The target was the bifunctional adenosylcobalamin biosynthesis protein from Gammaproteobacteria.

Target sequence: MIELILGGARSGKSRLAERLAVESGLAVTYIATSQPLDGEMSERIAHHRARRPASWRLIEEPLALASILREHARADRCLLVDCLTLWLTNLLMLDDASRLVEERDALLECLHELPGRVLMVSNETGLGVVPLGELTRRYVDETGLLHQALAERCQRVIFTVAGLPMTLKGVAL

Starting nanobody, numbered sequentially along the chain: QVQLVETGGGLVQPGGSLRLSCTASGFTDDDLLMTWYRQAPGKQRELVAVISLYTIRTNYTDSVRGRFTISRDNTKNMVYLQMNSLKPEDTAVYYCNVLLNNSWGQGTQVTVSS

Backbone model:
């Protein structure tokens, strides 16, 4: 089952995704789209890492998400991607504009063939955001279009607000 | 919520250098990018540089590429903009922000004139 978990800042989206991964009863692989900075971990990364079970396998992949999903998805596994919004910013910051299109299209094409359980966390950016400048506009546009395309392909879509889940598509929690 | 303080501006001759500093607090785990913007008189605010809070990646607008460097010091919660080979067209008020924040600090004035 392929799921999308959306929410704004402090909405509880990552905590919900982590709970669903634990409740799956499957071996969990956490796919972080972040990467370590100069041997020093930011307080944000350290806080998220301390919250996860030590038994979870970690993969750090800031760019080639579809390749990692194809390689690691199994019927007896749960993959937790945290998060798609950071993944898009990684791609937007590349000088090669074609890489974003390639990786986005590859992700959208691979989802229907993935076995097991895949949970993808992303920020909702369309609520209350007024773009200022080209980068902000591209960020809001690309995330919105990606979320629409993912919502078509995922079996369940959940929106979190104030720590509470709302099922937008698929089987209720 | 987010609090932003820009410092380090001043008057400098063409070809000179300045280092701007930004202190930002009150942001969340969902704030992914720190940015520098600038606004010249009578013009729209424009992006100058961006740095990821979760990766090693940076990027720049073409007019400053190779002259400006954005960096951060996680131990001091500081983001910097090193500005070298300054030109009169770099004259502006410089602002830092996180990408999706709608509130702005006071900015710091940079003036490049002979």
């Amino acid at each position: 089952m392929i799921e999308l978990i959306l929410g704004g800042a402090r909405s509880g989206k990552s905590r919900l995704a982590e709970r669903l991964a634990v409740e799956s009863g499957l071996a969990v692989t956490y796919i972080a789209t972040s990467q370590p900075l100069d041997g020093e971990m930011s307080e944000r990364i350290a806080h998220h890492r301390a919250r996860r079970p030590a038994s979870w396998r970690l993969i750090e992949e800031p760019l080639a998400l579809a390749s990692i999903l194809r390689e690691h998805a199994r019927a007896d596994r749960c993959l937790l991607v945290d998060c798609l919004t950071l993944w898009l910013t990684n791609l937007l910051m590349l000088d090669d504009a074609s890489r974003l299109v390639e990786e986005r299209d590859a992700l959208l094409e691979c989802l229907h063939e993935l076995p097991g359980r895949v949970l993808m966390v992303s920020n909702e950016t369309g609520l209350g955001v007024v773009p200022l400048g080209e980068l902000t506009r591209r960020y809001v546009d690309e995330t919105g279009l990606l979320h629409q395309a993912l919502a078509e392909r995922c079996q369940r879509v959940i929106f979190t607000v104030a720590g509470l889940p709302m099922t937008l598509k698929g089987v209720a929690l | 919520q987010v609090q932003l303080v820009e410092t380090g501006g001043g008057l400098v001759q063409p070809g000179g250098s300045l280092r701007l500093s930004c202190t930002a607090s009150g942001f969340t785990d969902d704030d992914l990018l720190m940015t520098w913007y600038r606004q010249a008189p009578g013009k729209q605010r424009e992006l100058v540089a961006v740095i990821s809070l979760y990766t090693i990646r940076t990027n720049y607008t073409d007019s400053v590429r190779g002259r400006f460097t954005i960096s951060r010091d996680n131990t001091k919660n500081m983001v910097y903009l090193q500005m070298n080979s300054l030109k009169p067209e770099d004259t502006a008020v410089y602002y830092c922000n996180v990408l999706l924040n709608n509130s702005w600090g006071q900015g710091t004035q940079v003036t490049v004139s002979s």

All structures and binding effects described here were predicted by computer, and none was measured in a lab.

## Step 1: N102D

The binder's N102, in CDR3, only grazed target G128 and V130. Swapping its amide for an acid left predicted binding about the same, and the starting design remained the baseline. D102 made no steady contact, suggesting that the new charge had no partner.

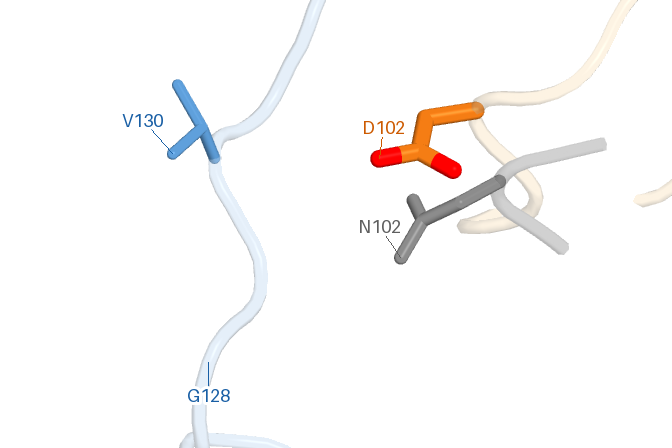
N102D near target G128 and V130, with the old side chain in gray, the new one in orange and target residues in blue. In every panel, a dashed line is a polar contact in that particular model; the text goes by what most predictions agree on, which may be fewer bonds.

## Step 2: L33F

In CDR1, L33 rested against target T89 and M93. With phenylalanine there, the nanobody was expected to be a far weaker binder, and the mutation was dropped. No reliable pose emerged, perhaps because the ring was too bulky to sit against this target helix.

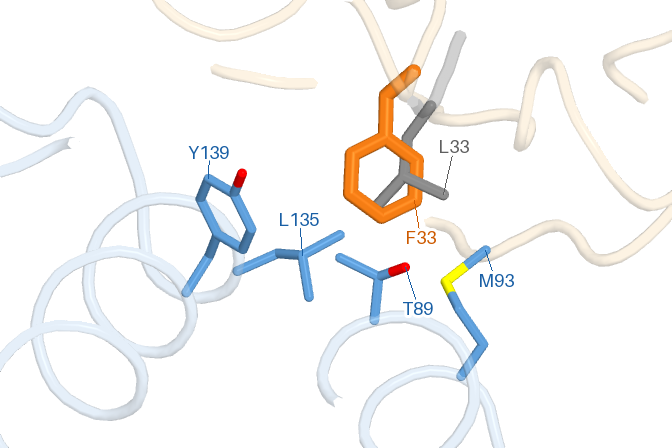
L33F with target T89, M93, L135 and Y139.

## Step 3: T55L

The small, polar T55 in CDR2 lay against target Q35. Leucine made for a far weaker predicted binder, so threonine stayed. The variant could not be placed with confidence, and a longer, greasy side chain may be a poor match for this polar loop.

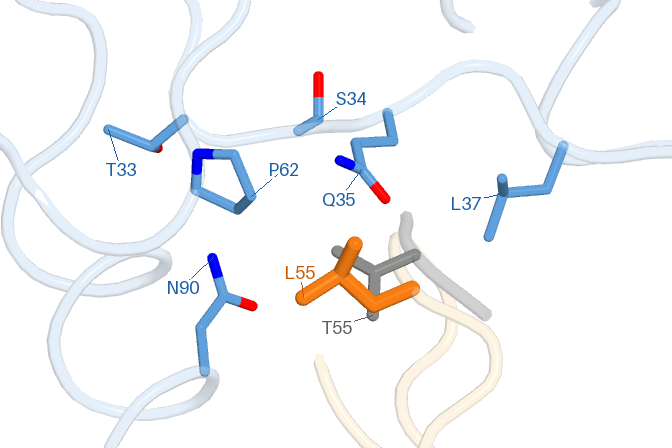
T55L beside target S34, Q35 and L37.

## Step 4: L33I/L53V

Two binder leucines changed together: L33, which touched target T89 and M93, and CDR2's L53, which brushed target L37. Predicted binding fell sharply, and the pair was discarded. There was no trustworthy pose to inspect. Both replacements branch closer to the backbone and might have distorted their loops, but neither could be blamed alone.

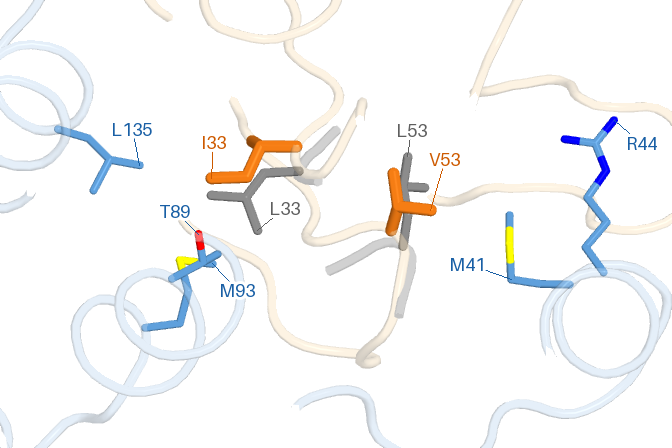
L33I/L53V with target M41, R44, T89, M93 and L135.

## Step 5: V50F

V50, in CDR2, sat on the hydrophobic target residues M93 and L135. The phenylalanine variant was expected to be a stronger binder and became the baseline.

F50 had the same two partners, and its ring plausibly covered them more fully. The gain could also have come from shifts elsewhere: binder L32 reached target Y139, binder S52 met target M93, and binder T55 met target S34. The binder's Y37 lost a hydrogen bond to the backbone of target L132.

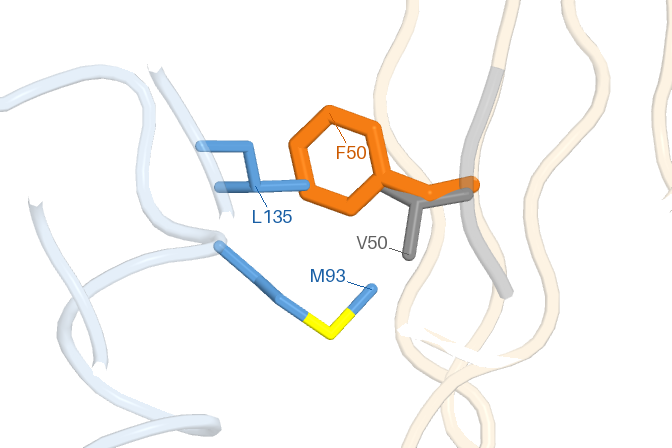
V50F against target M93 and L135.

## Step 6: D30Y/Y54W

CDR1's D30 formed a salt bridge with target K13 and hydrogen bonds with N123 and the A9 backbone. CDR2's Y54 touched target R44, I45 and L86, and shared a backbone hydrogen bond with Q35. Enlarging both made little predicted difference, and the baseline held.

Y30 lost the polar bonds but lay against target G8, A9, K13 and N123. W54 kept the backbone bond and added target S34 and H48. Extra packing may have offset the lost bonds.

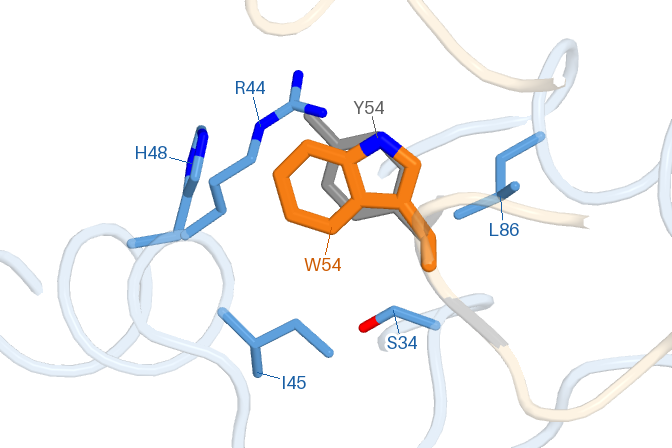
Y54W among target S34, R44, I45, H48 and L86.

## Step 7: R57F

R57, in CDR2, leaned on target L63 and M93. Trading its charge for an aromatic ring was expected to give a comparable binder, so arginine stayed. F57 added target N90 and L94, and framework R72 reached target M41, while binder S52 slipped off target M93. The wider contact brought no clear benefit.

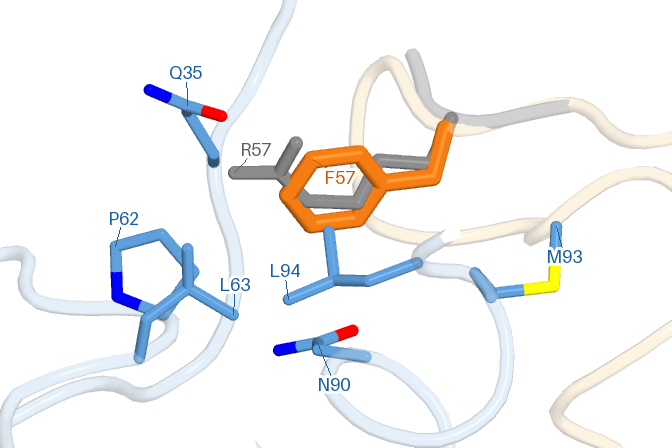
R57F with target L63, N90, M93 and L94.

## Step 8: I56P

CDR2's I56 touched target L37. With proline in its place, the design was expected to be a stronger binder, and I56P joined V50F in the baseline.

P56 contacted both Q35 and L37 on the target, while CDR1's T28 and D29 picked up target R10 and H48, respectively. Proline restricts the backbone, so it may have held CDR2 in a shape suited to the target loop.

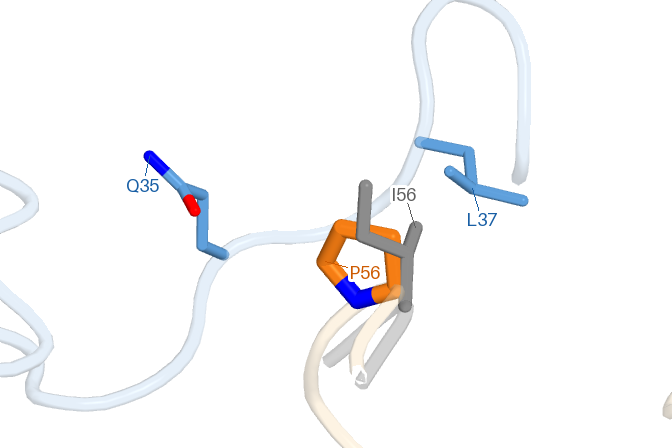
I56P beside target Q35 and L37.

## Step 9: S52Q

The short S52 of CDR2 sat against target M93. Lengthening it to glutamine produced a weaker predicted binder, which was set aside.

Q52 gained hydrogen bonds to target T89 and N90. However, CDR1 lost its contacts with target R10 and H48 and its salt bridge to K13. The longer side chain may have won local bonds at the expense of the overall fit.

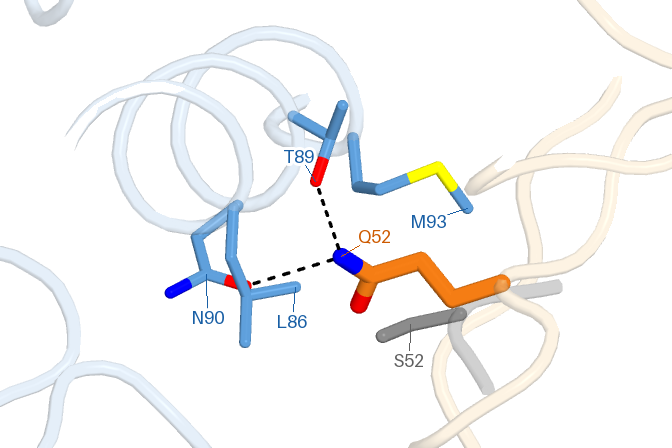
S52Q with target L86, T89, N90 and M93.

## Step 10: D30N/T55S

This step neutralized D30, which bonded to target K13 and the A9 backbone, and removed a methyl group from T55, which touched target S34 and Q35. The result was expected to be a far weaker binder, and neither mutation was kept.

N30 hydrogen-bonded to target N123 but lost the K13 and A9 bonds, S55 lost target S34, and CDR1's other contacts shifted. The missing charge, the missing methyl or both could have been responsible.

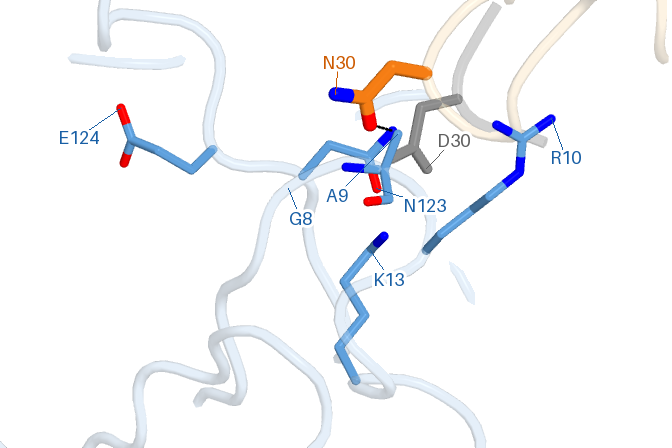
D30N near target A9, R10, K13 and N123.

## Step 11: L53V/P56W

In CDR2, L53 barely reached target R44, while P56 nestled against target Q35 and L37. Replacing both weakened predicted binding greatly, leaving the baseline in place. No dependable pose was found. Tryptophan may have crowded the loop, although L53V, shared with step 4, was also a suspect.

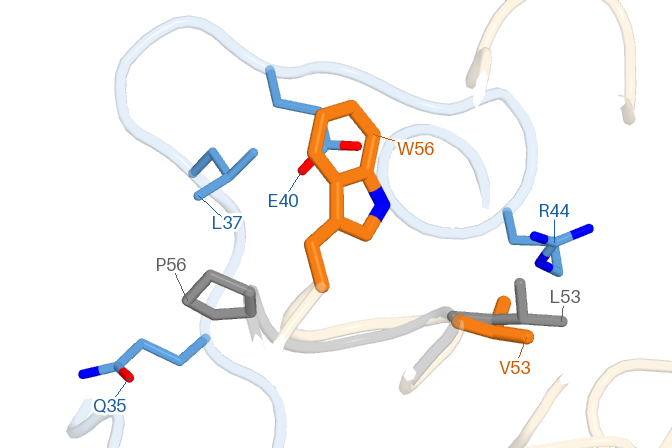
L53V/P56W laid onto the earlier design's pose, with target Q35, L37, E40 and R44.

## Step 12: N102D

On the current baseline, CDR3's N102 skimmed target G128, V130 and L132. Aspartate again left predicted binding essentially unchanged and was not adopted. D102 touched target P131, while binder L99 and W104 lost packing against target T136 and L132, respectively. Position 102 appeared to be peripheral.

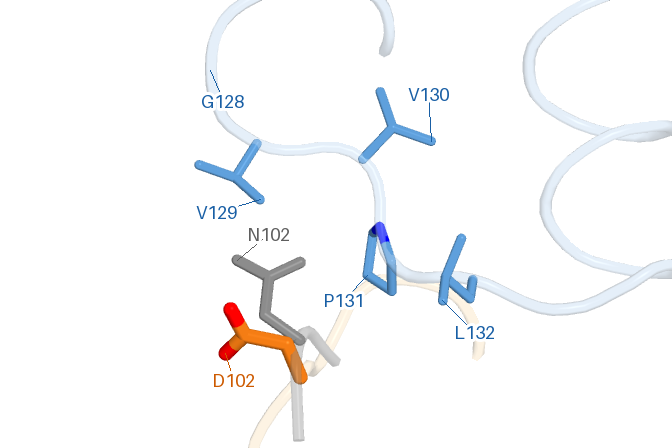
N102D beside the target stretch from G128 to L132.

## Step 13: D30N

The binder's D30, salt-bridged to target K13, was now neutralized by itself. The variant was expected to bind about as well as the baseline, which kept its aspartate.

N30 hydrogen-bonded to target N123, and the neighboring binder residue D29 took over the salt bridge, possibly compensating. This pointed to T55S, alone or combined with D30N, as the source of the loss in step 10.

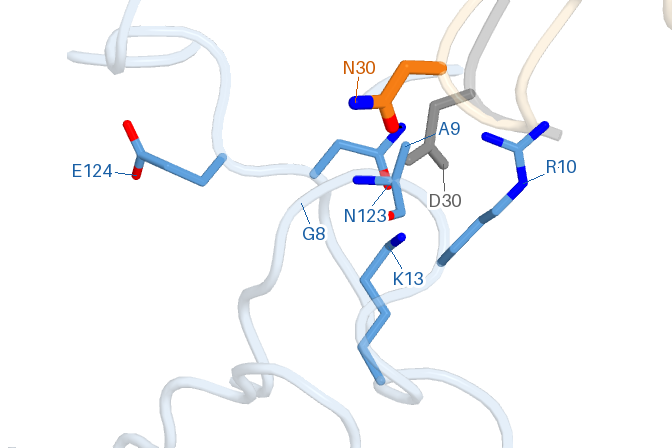
D30N with target G8, A9, K13 and N123.

## Step 14: D29S/F50Y

CDR1's D29 touched target H48, and CDR2's F50 covered target M93 and L135. Shrinking the first and adding a hydroxyl to the second gave a similar predicted binder, so the baseline stood. Y50 kept both partners, S29 made only glancing contacts, and binder T28 left target R10. D29 seemed dispensable here, and the hydroxyl tolerable.

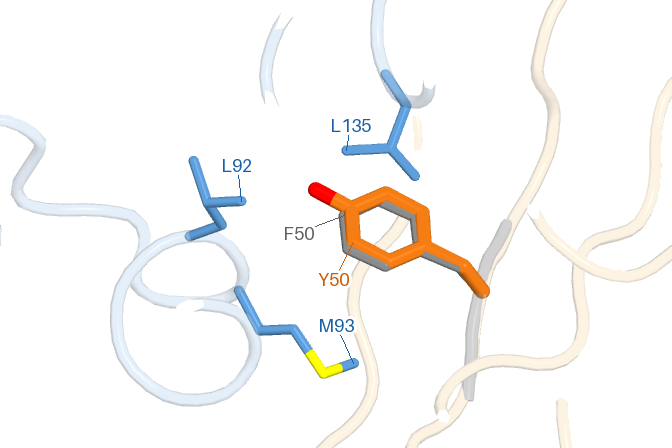
F50Y with target L92, M93 and L135.

## Step 15: F50T/R57F

Both CDR2 residues touched target M93, with F50 also on target L135 and R57 on target L63 and L94. The double mutant was expected to be a stronger binder and became the baseline.

T50 retained both partners, while F57 lay against target P62, L63, N90 and M93. Binder N59 and R72 gained packing on target M93 and L37, respectively, though binder D29, L32 and S52 lost contacts.

Since R57F had been neutral alongside F50, a smaller residue at 50 may have let the new ring settle near target M93. That remained a guess, because F50T was never tried alone and I56P had arrived in between.

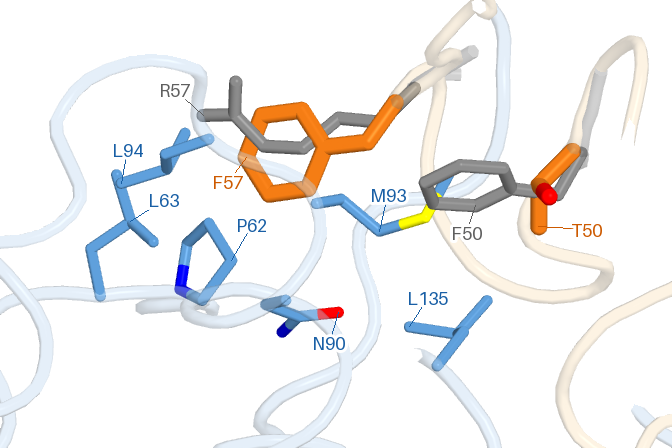
F50T/R57F with target P62, L63, N90, M93, L94 and L135.

## Step 16: P56G

CDR2's P56 still rested on target Q35 and L37. Glycine was expected to make a weaker binder, and proline was retained. G56 had no lasting contact, and binder R72 also lost target L37. Less packing and a more flexible loop were both plausible causes.

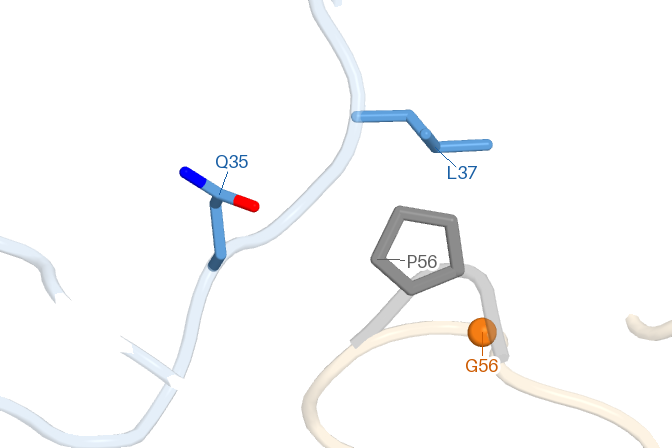
P56G beside target Q35 and L37.

## What this target wants

The best design came from step 15 and carried V50T/I56P/R57F. It was expected to be a far stronger binder than the starting nanobody, and its interface was modelled with confidence.

Final sequence: QVQLVETGGGLVQPGGSLRLSCTASGFTDDDLLMTWYRQAPGKQRELVATISLYTPFTNYTDSVRGRFTISRDNTKNMVYLQMNSLKPEDTAVYYCNVLLNNSWGQGTQVTVSS

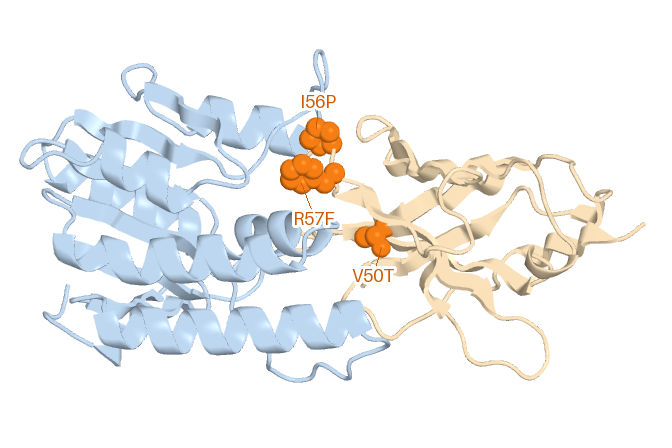
The final complex, with the target in pale blue, the binder in pale orange and the V50T/I56P/R57F side chains as orange spheres.

The predictions favored a CDR2 fitted closely to the target loop from S34 to L37: an aromatic at binder position 54 with its backbone bonded to target Q35, threonine at 55 and proline at 56. Around target M93, they favored leucine at binder position 33 and phenylalanine at 57 paired with a compact threonine at 50. With arginine at 57, phenylalanine did better than valine at 50.

Binder position 30 sat by target A9, K13 and N123, but its charge was optional, at least with D29 next door. Binder L32 covered target T85, L86 and T89, binder L47, L99 and L100 lined the target helix from L135 to Y139, and framework R65 and R72 paired with target D95 and E40. Those leucines and arginines were never varied, so their importance was untested.

The predictions argued against extra bulk at binder positions 33, 52 and 55, glycine at 56, and the combinations containing L53V or T55S. They favored preserving the fit of the whole interface over adding hydrogen bonds at one spot.